Engineer: The binder covers a patch of helix, loop and strand on a glycosyltransferase from Pseudomonadota. It is a nanobody, numbered sequentially along its chain, as is the target.

The target is: MIFVTVGTTLPFDDLIRLVDEAVGCGAIQDKVICQIGHGAYQPRHCEFFHYSQSLSDYLDQADRVICHGGTGSTLDVVARGKKFVAVANPKGADDHQTQFLARLAKVVPILWTRELSEVLPLLARAENYRYQTAEVPSLADDLNGYIAQLGSEAV

The starting design is: QVQLQESGGGLVQSGGSLRLSCAASRNSPRLDIMGWYRQAPGNQRELVASISSFRNMLYVDSVKGRFTISRDIAENTVYLQMNSLNPEDTAVYYCKGILYEGVDEYDYWGKGTQVTVSS

In silico complex, binder last:
């Protein structure tokens, strides 16, 4: 199962449409579930929902994840060690999702893009790659410290 | 300005080991990500492994347990320890460095080093 999340605040209809069309034409053969948030585009080939109190069950079931560049969503996926692609939503103020993902990429060599044309190739690659940390107690602390710095600078 | 120099390639028998090294030129900024790509004849260049300055790593599954990426941050140098080599690992291995400046990504490539694994 592939889980797609665009969060709840900022619509990302172009990403949802891209994934839906890929399922419809057979480019994605996995079962796909999408959190579309405030999006107006309703998938025809994917299960979808707008809101859930918790994404934990979807993330636990997912073999791969496509997530927007929201801070909470991306950090949760990284912390769970999921195979994933992060996609910057360009509709954010001051391109803040691209800024966040670029800063996170310095810390973790994530598969990410700001170009929708790269999403499906990166999703295919994500199945064959895994993350490994050098020191277990430092990953969460390093990410939390760096993210706190990003939050104070981005505001 | 940033120049990457690979070393340690060569010919090895199946089951053998090689250690690749790649150093950035002196006065280069500390690269955010360093990594190794490989390209076999007739194939596209693929990522093998990459490592951040925080030592978080990404590996291709086909090298699971056989290859170890490591980094000397002070020397701006990346290593690839390649164990249990098989003929499928035969390729030109390229060093890649990435520098992020804001949202801009700057990629630097080495010229490559040949790894040949005989059966």
């Amino acid at each position: 199962m592939i889980f797609v999340t665009v969060g709840t605040t900022l619509p990302f209809d172009d990403l949802i449409r891209l994934v839906d069309e890929a399922v419809g034409c057979g480019a994605i053969q996995d079962k796909v579930i999408c959190q579309i948030g405030h999006g107006a585009y309703q998938p025809r080939h994917c299960e979808f929902f707008h809101y859930s109190q918790s994404l934990s069950d979807y993330l636990d079931q997912a073999d791969r994840v496509i997530c927007h560049g929201g801070t909470g969503s991306t950090l949760d996926v990284v912390a769970r060690g999921k195979k994933f692609v992060a996609v910057a939503n360009p509709k954010g103020a001051d391109d803040h999702q691209t800024q966040f993902l670029a800063r996170l990429a310095k810390v973790v060599p994530i598969l990410w893009t700001r170009e929708l044309s790269e999403v499906l190739p990166l999703l295919a690659r994500a199945e064959n790659y895994r993350y490994q940390t050098a020191e277990v107690p430092s990953l969460a602390d390093d990410l939390n410290g760096y993210i706190a710095q990003l939050g104070s600078e981005a505001v | 300005q940033v120049q990457l120099q690979e070393s340690g390639g060569g010919l090895v028998q199946s089951g053998g080991s090689l250690r690749l090294s790649c150093a950035a030129s002196r006065n280069s900024p500390r690269l955010d990500i360093m990594g190794w790509y490989r390209q076999a004849p007739g194939n596209q260049r693929e990522l093998v492994a990459s490592i951040s300055s925080f030592r978080n790593m990404l590996y291709v599954d086909s090298v699971k347990g056989r290859f170890t990426i490591s980094r000397d941050i002070a020397e701006n140098t990346v290593y690839l320890q390649m164990n249990s080599l098989n003929p499928e690992d035969t390729a030109v291995y390229y060093c890649k460095g990435i520098l992020y400046e804001g949202v801009d990504e700057y990629d630097y490539w080495g010229k490559g080093t040949q790894v040949t694994v005989s059966s």

How do they meet?

Analyst: The binder's CDR2 lies against target residues Val107 to Pro109 and the strand from Tyr129 to Gln132, flanked by framework contacts. CDR1 and CDR3 reach the helix around target Lys106. Every structure and effect here is a model's prediction, with no binding measurements behind it.

Engineer: The first candidate is Val103Ala. What happens?

Analyst: Predicted binding is essentially unchanged, and the starting design remains the running best. In CDR3, valine rests against target Thr98 and Gln99, whereas alanine only grazes them, so that packing seems to contribute little.

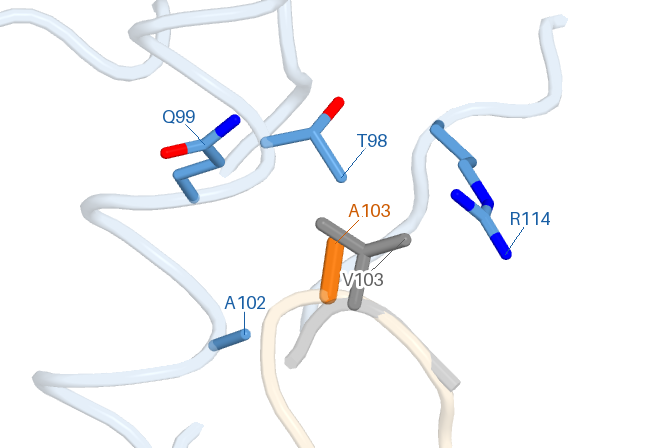
Val103Ala near Thr98 and Gln99, with the old side chain gray, the new one orange and target residues blue. These views use one predicted model apiece and draw its polar contacts as dashes; only those that persist from model to model count as bonds in the text.

Engineer: What about Ser53Tyr/Phe54Asp?

Analyst: It is predicted to bind far more weakly, with no reliable placement on the target. In CDR2, Ser53 only brushes target Lys106, while Phe54 packs against Val107. Added bulk or a charge beside a nonpolar surface could be responsible.

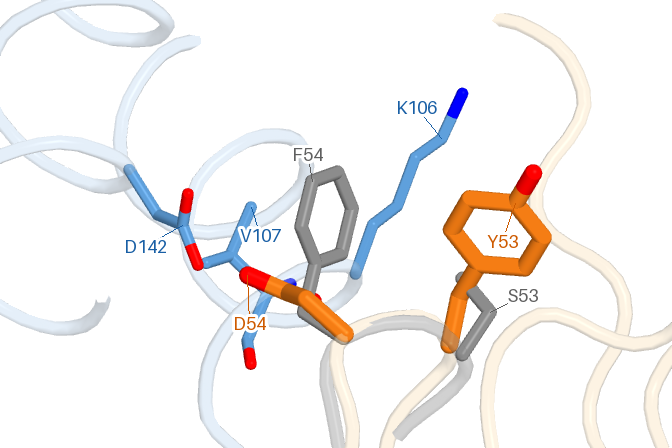
Ser53Tyr/Phe54Asp overlaid on the earlier pose, near target Lys106, Val107 and Asp142.

Engineer: And Tyr59Arg/Val103Phe?

Analyst: This pair is predicted to impair binding severely, leaving the complex uncertain. Tyr59 in CDR2 makes a backbone hydrogen bond with target Arg130 and leans on Gln132. Arginine might be repelled by Arg130, or phenylalanine might crowd Thr98 and Gln99.

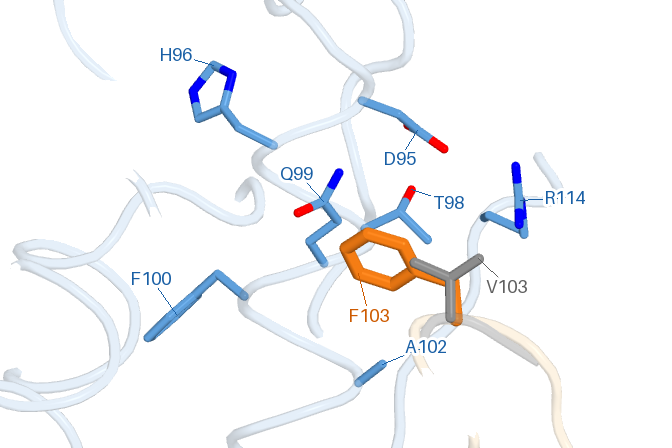
Val103Phe overlaid on the earlier pose, near target Thr98, Gln99 and Ala102.

Engineer: How does Ser52Ala/Asn56Ser fare?

Analyst: It is predicted to diminish binding sharply, and no dependable pose emerges. Both original CDR2 residues hydrogen-bond to the backbone of target Val107. Alanine lacks a hydroxyl and serine has less reach than asparagine, so that anchoring may be lost.

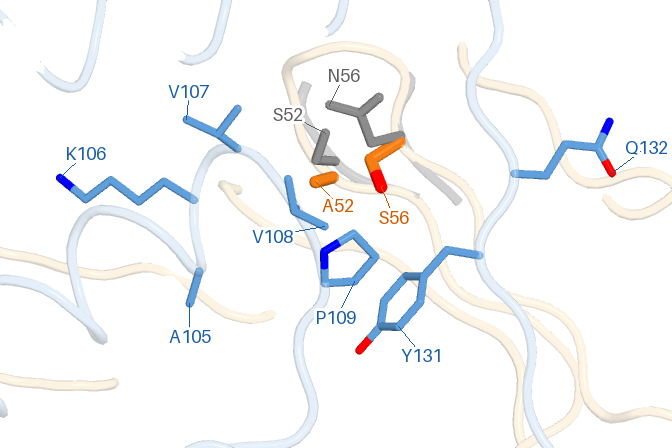
Ser52Ala/Asn56Ser overlaid on the earlier pose, near target Val107 and Val108.

Engineer: What does Ser52Thr/Arg55Asn do?

Analyst: It is predicted to bind more tightly and becomes the running best. Threonine keeps the bond to target Val107, and its packing extends from Lys106 through Pro109. Its neighbor in CDR2, position 55, hardly reaches the target either way. Binder Phe54 gains contact with Lys106 and Asn56 with Thr133, while Ile33 loses Pro109. Threonine's extra methyl is a plausible explanation, though neither replacement is isolated.

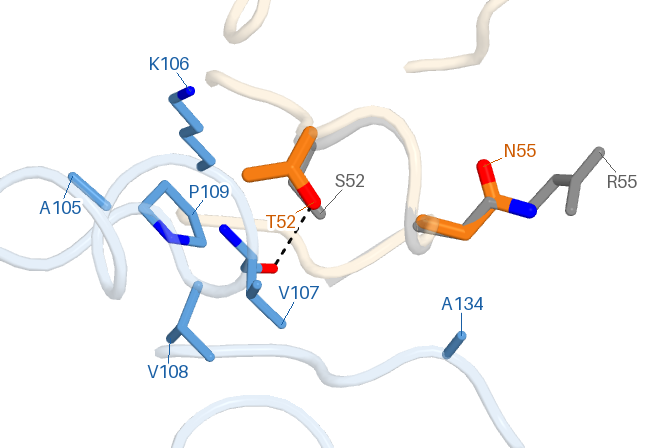
Ser52Thr/Arg55Asn near target Lys106, Val107, Pro109 and Ala134.

Engineer: Building on that, Ser50Asn/Phe54Arg?

Analyst: The pair is predicted to impair binding greatly, and the binder has no clear placement. Ser50 in CDR2 only skims target Pro109, whereas Phe54 now lies against Lys106, Val107 and Tyr146. The ring has more to lose, but either replacement could contribute.

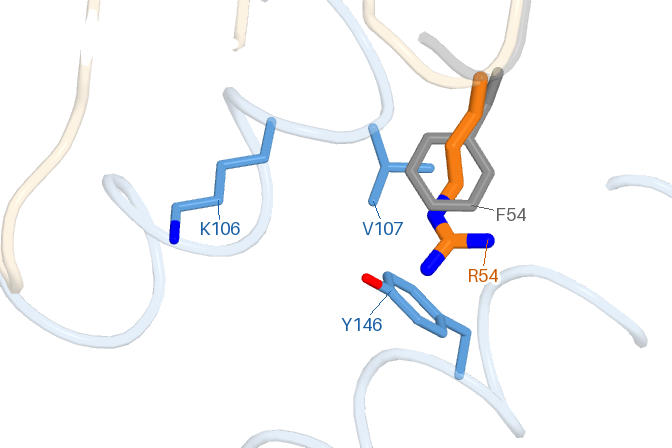
Phe54Arg overlaid on the earlier pose, near target Lys106, Val107 and Tyr146.

Engineer: And Phe54Arg/Val103Ala?

Analyst: It is predicted to bind much more weakly, again without a trustworthy pose. Trimming valine's contact with target Thr98 and Gln99 made little difference earlier, so suspicion falls on the loss of the binder's Phe54.

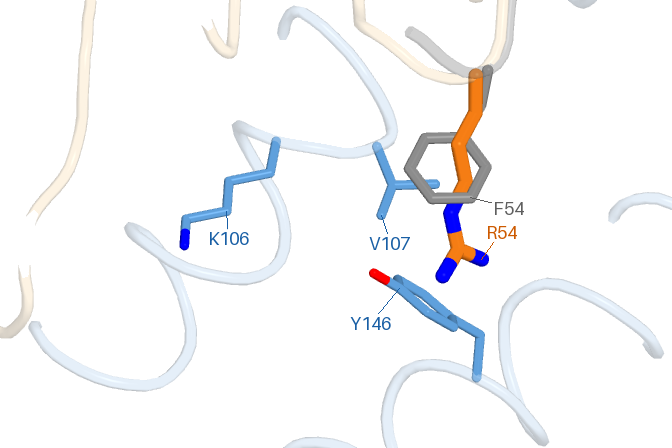
Phe54Arg from this pair overlaid on the earlier pose, beside target Lys106, Val107 and Tyr146.

Engineer: What about Asp32Tyr/Val103Leu?

Analyst: These replacements are predicted to diminish binding steeply, leaving the arrangement unresolved. Asp32 in CDR1 sits against target Lys106, where its negative charge may help. Tyrosine removes that charge, and leucine adds bulk by Thr98 and Gln99. Their effects cannot be separated.

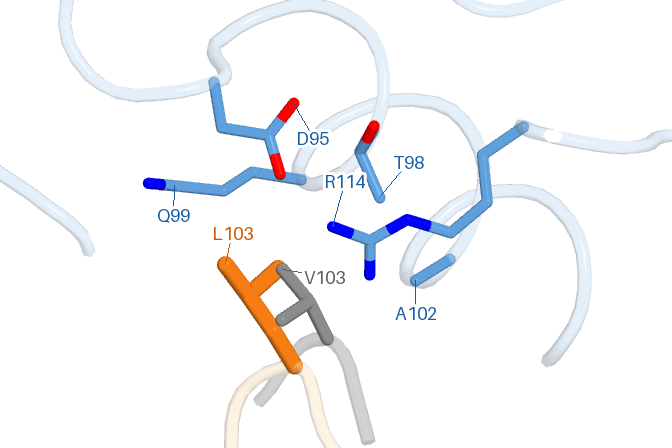
Val103Leu overlaid on the earlier pose, near target Thr98, Gln99 and Ala102.

Engineer: What does Phe54Arg do alone?

Analyst: By itself it is predicted to impair binding severely, with no credible pose, which could account for both earlier pairs containing it. Target Val107, Tyr146 and the hydrocarbon stem of Lys106 probably suit a nonpolar ring better than a flexible, positive side chain.

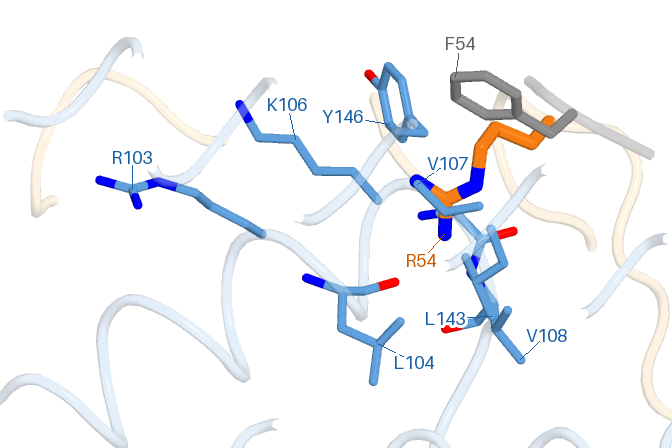
Phe54Arg overlaid on the earlier pose, among target Lys106, Val107, Leu143 and Tyr146.

Engineer: And Tyr100Gly?

Analyst: That candidate is predicted to bind far more weakly, and its position is uncertain. Tyr100 in CDR3 packs against target Ala105, Lys106 and Trp112, and hydrogen-bonds to Trp112. Glycine removes the entire side chain and may also loosen the loop.

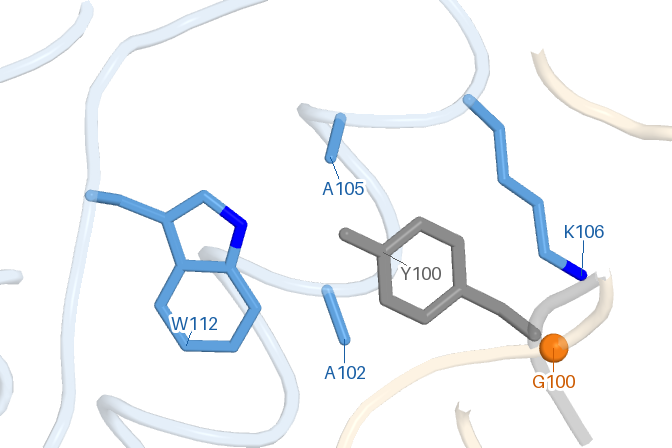
Tyr100Gly overlaid on the earlier pose, near target Ala105, Lys106 and Trp112.

Engineer: How about Ile33Leu/Phe54Leu?

Analyst: It is predicted to diminish binding, though less drastically. Leu33 in CDR1 picks up packing on target Pro109, but Leu54 keeps only Val107, giving up Lys106 and Tyr146. Binder Tyr100 also loses its bond to Trp112. Leucine may cover too little of the ring's site, although position 33 could share the blame.

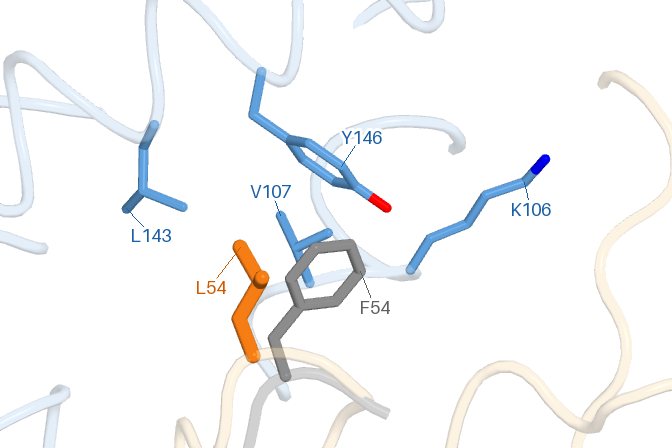
Phe54Leu near target Lys106, Val107 and Tyr146.

Engineer: What happens with Tyr100Leu?

Analyst: It is predicted to impair binding heavily, and no convincing complex forms. Leucine offers nonpolar bulk to target Ala105 and Lys106, but has neither a flat ring nor a hydroxyl for Trp112. Together with glycine, this suggests the site needs more than generic packing.

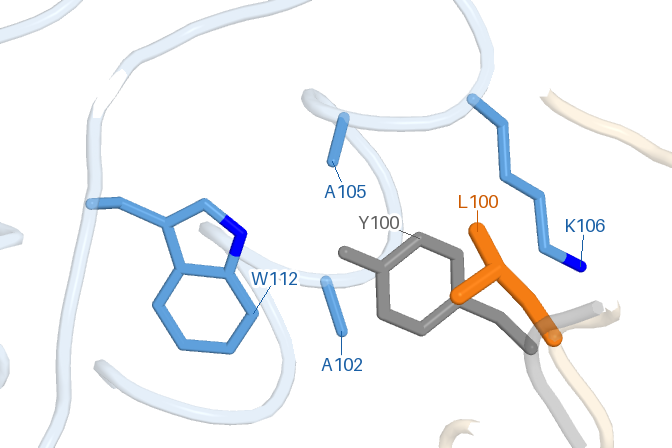
Tyr100Leu overlaid on the earlier pose, near target Ala105, Lys106 and Trp112.

Engineer: And Thr52Ser/Phe54Asp?

Analyst: This one is predicted to bind much more weakly, with no settled pose. Serine gives up the methyl beside target Lys106 to Pro109, but the starting design docks with serine there. Aspartate replacing the ring against Val107 and Tyr146 is the likelier cause.

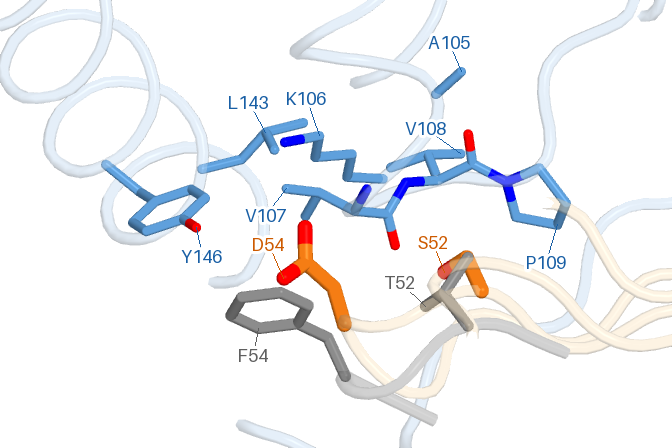
Thr52Ser/Phe54Asp overlaid on the earlier pose, near target Val107, Pro109 and Tyr146.

Engineer: What about Tyr59Trp/Val103Ala?

Analyst: It is predicted to boost binding and takes over as the running best. Tryptophan retains the backbone bond with target Arg130 and hydrogen-bonds to Gln132, where tyrosine simply packed. Ala103 rests against Thr98 and Gln99, and binder Ile33 regains Pro109. Alanine's earlier neutrality points toward tryptophan, but that was in a different background, so the credit is uncertain.

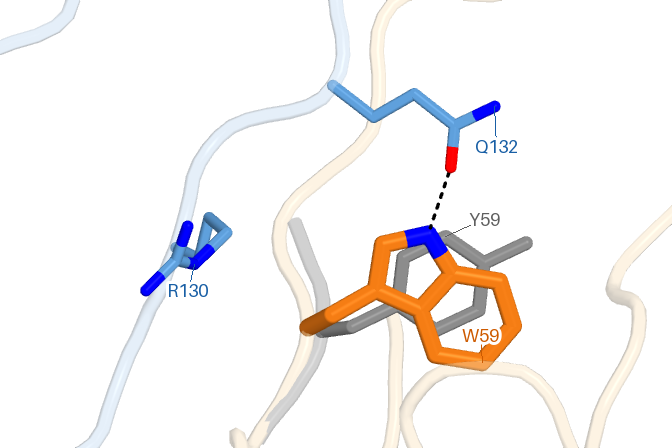
Tyr59Trp beside target Arg130 and Gln132.

Engineer: From there, Met57Asn?

Analyst: The replacement is predicted to diminish binding greatly, leaving no reliable placement. Met57 in CDR2 pairs its backbone with target Gln132 and packs against it. Asparagine could in principle keep the backbone bond, so lost packing or a changed loop shape may be the problem.

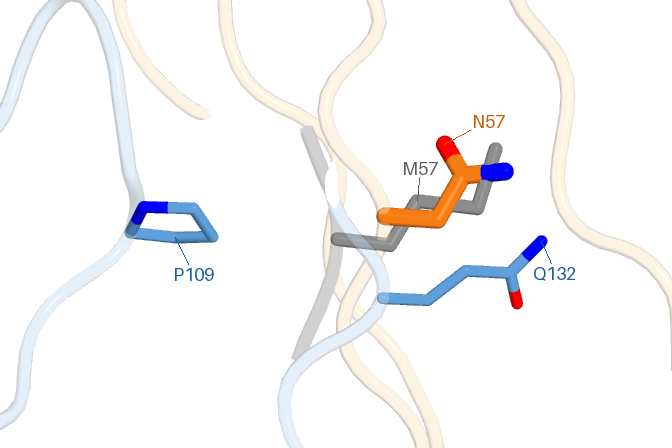
Met57Asn overlaid on the earlier pose, near target Pro109 and Gln132.

Engineer: And Ile33Asn/Asn56Tyr?

Analyst: That pair is predicted to bind far more weakly. Asn33 nearly loses touch with target Pro109. Tyr56 reaches Leu139 and hydrogen-bonds to Asp142, but forfeits asparagine's bonds to the backbone of Val107 and Ala134. Binder Phe54 gains Tyr146, while Tyr100 loses Ala102 and Trp112. The new contacts apparently cannot repay the lost ones.

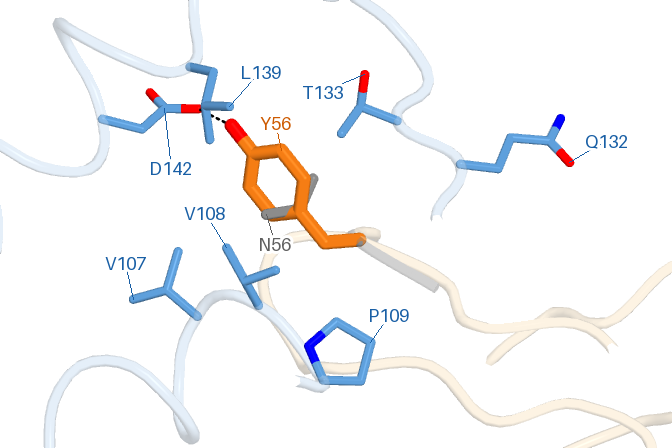
Asn56Tyr near target Val107, Thr133, Leu139 and Asp142.

Engineer: What does Ser50Asn do alone?

Analyst: It is predicted to improve binding and becomes the running best. Asparagine packs against target Pro109, which serine only skims, so its extra length probably fills a small gap. Its earlier pairing with Phe54Arg evidently hid a useful replacement.

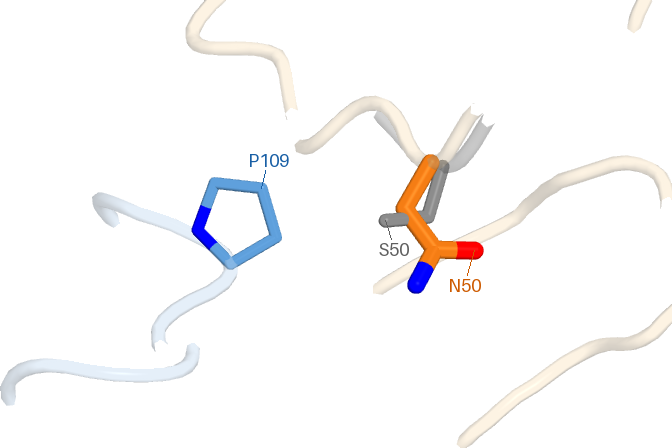
Ser50Asn beside target Pro109.

Engineer: Which design is best overall?

Analyst: The one carrying Ser50Asn/Ser52Thr/Arg55Asn/Tyr59Trp/Val103Ala. It is predicted to bind far more tightly than the start, with a confidently modelled interface.

Its sequence is: QVQLQESGGGLVQSGGSLRLSCAASRNSPRLDIMGWYRQAPGNQRELVANITSFNNMLWVDSVKGRFTISRDIAENTVYLQMNSLNPEDTAVYYCKGILYEGADEYDYWGKGTQVTVSS

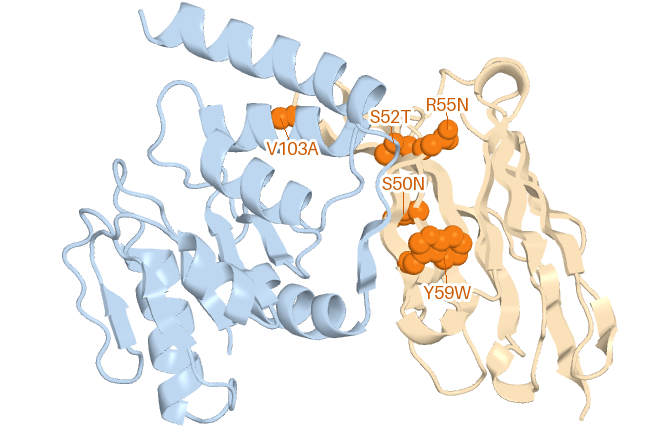
The final complex, with the target pale blue, the binder pale orange and side chains that differ from the start as orange spheres.

Engineer: So what does this target want from a binder?

Analyst: The predictions favor a closely fitted CDR2. Against target Lys106 to Pro109, that means asparagine at binder position 50, small hydrogen-bonding side chains such as Thr52 and Asn56, and an aromatic ring at 54. Along the target strand, they favor Met57 and Trp59, with their backbone bonds to Gln132 and Arg130. In CDR3, they favor tyrosine at 100 for packing and bonding to target Trp112, while a small residue suffices at 103.

Binder Leu58 packs between target Pro109 and Tyr131, and framework Asp61 forms salt bridges with Lys83 and Arg130, though neither is varied here. The predictions argue against charge at 54, glycine or leucine at 100 and asparagine at 57. Less certainly, since the evidence comes from pairs, they discourage bulk at 103 and giving up the hydrogen bonds to the backbone of target Val107.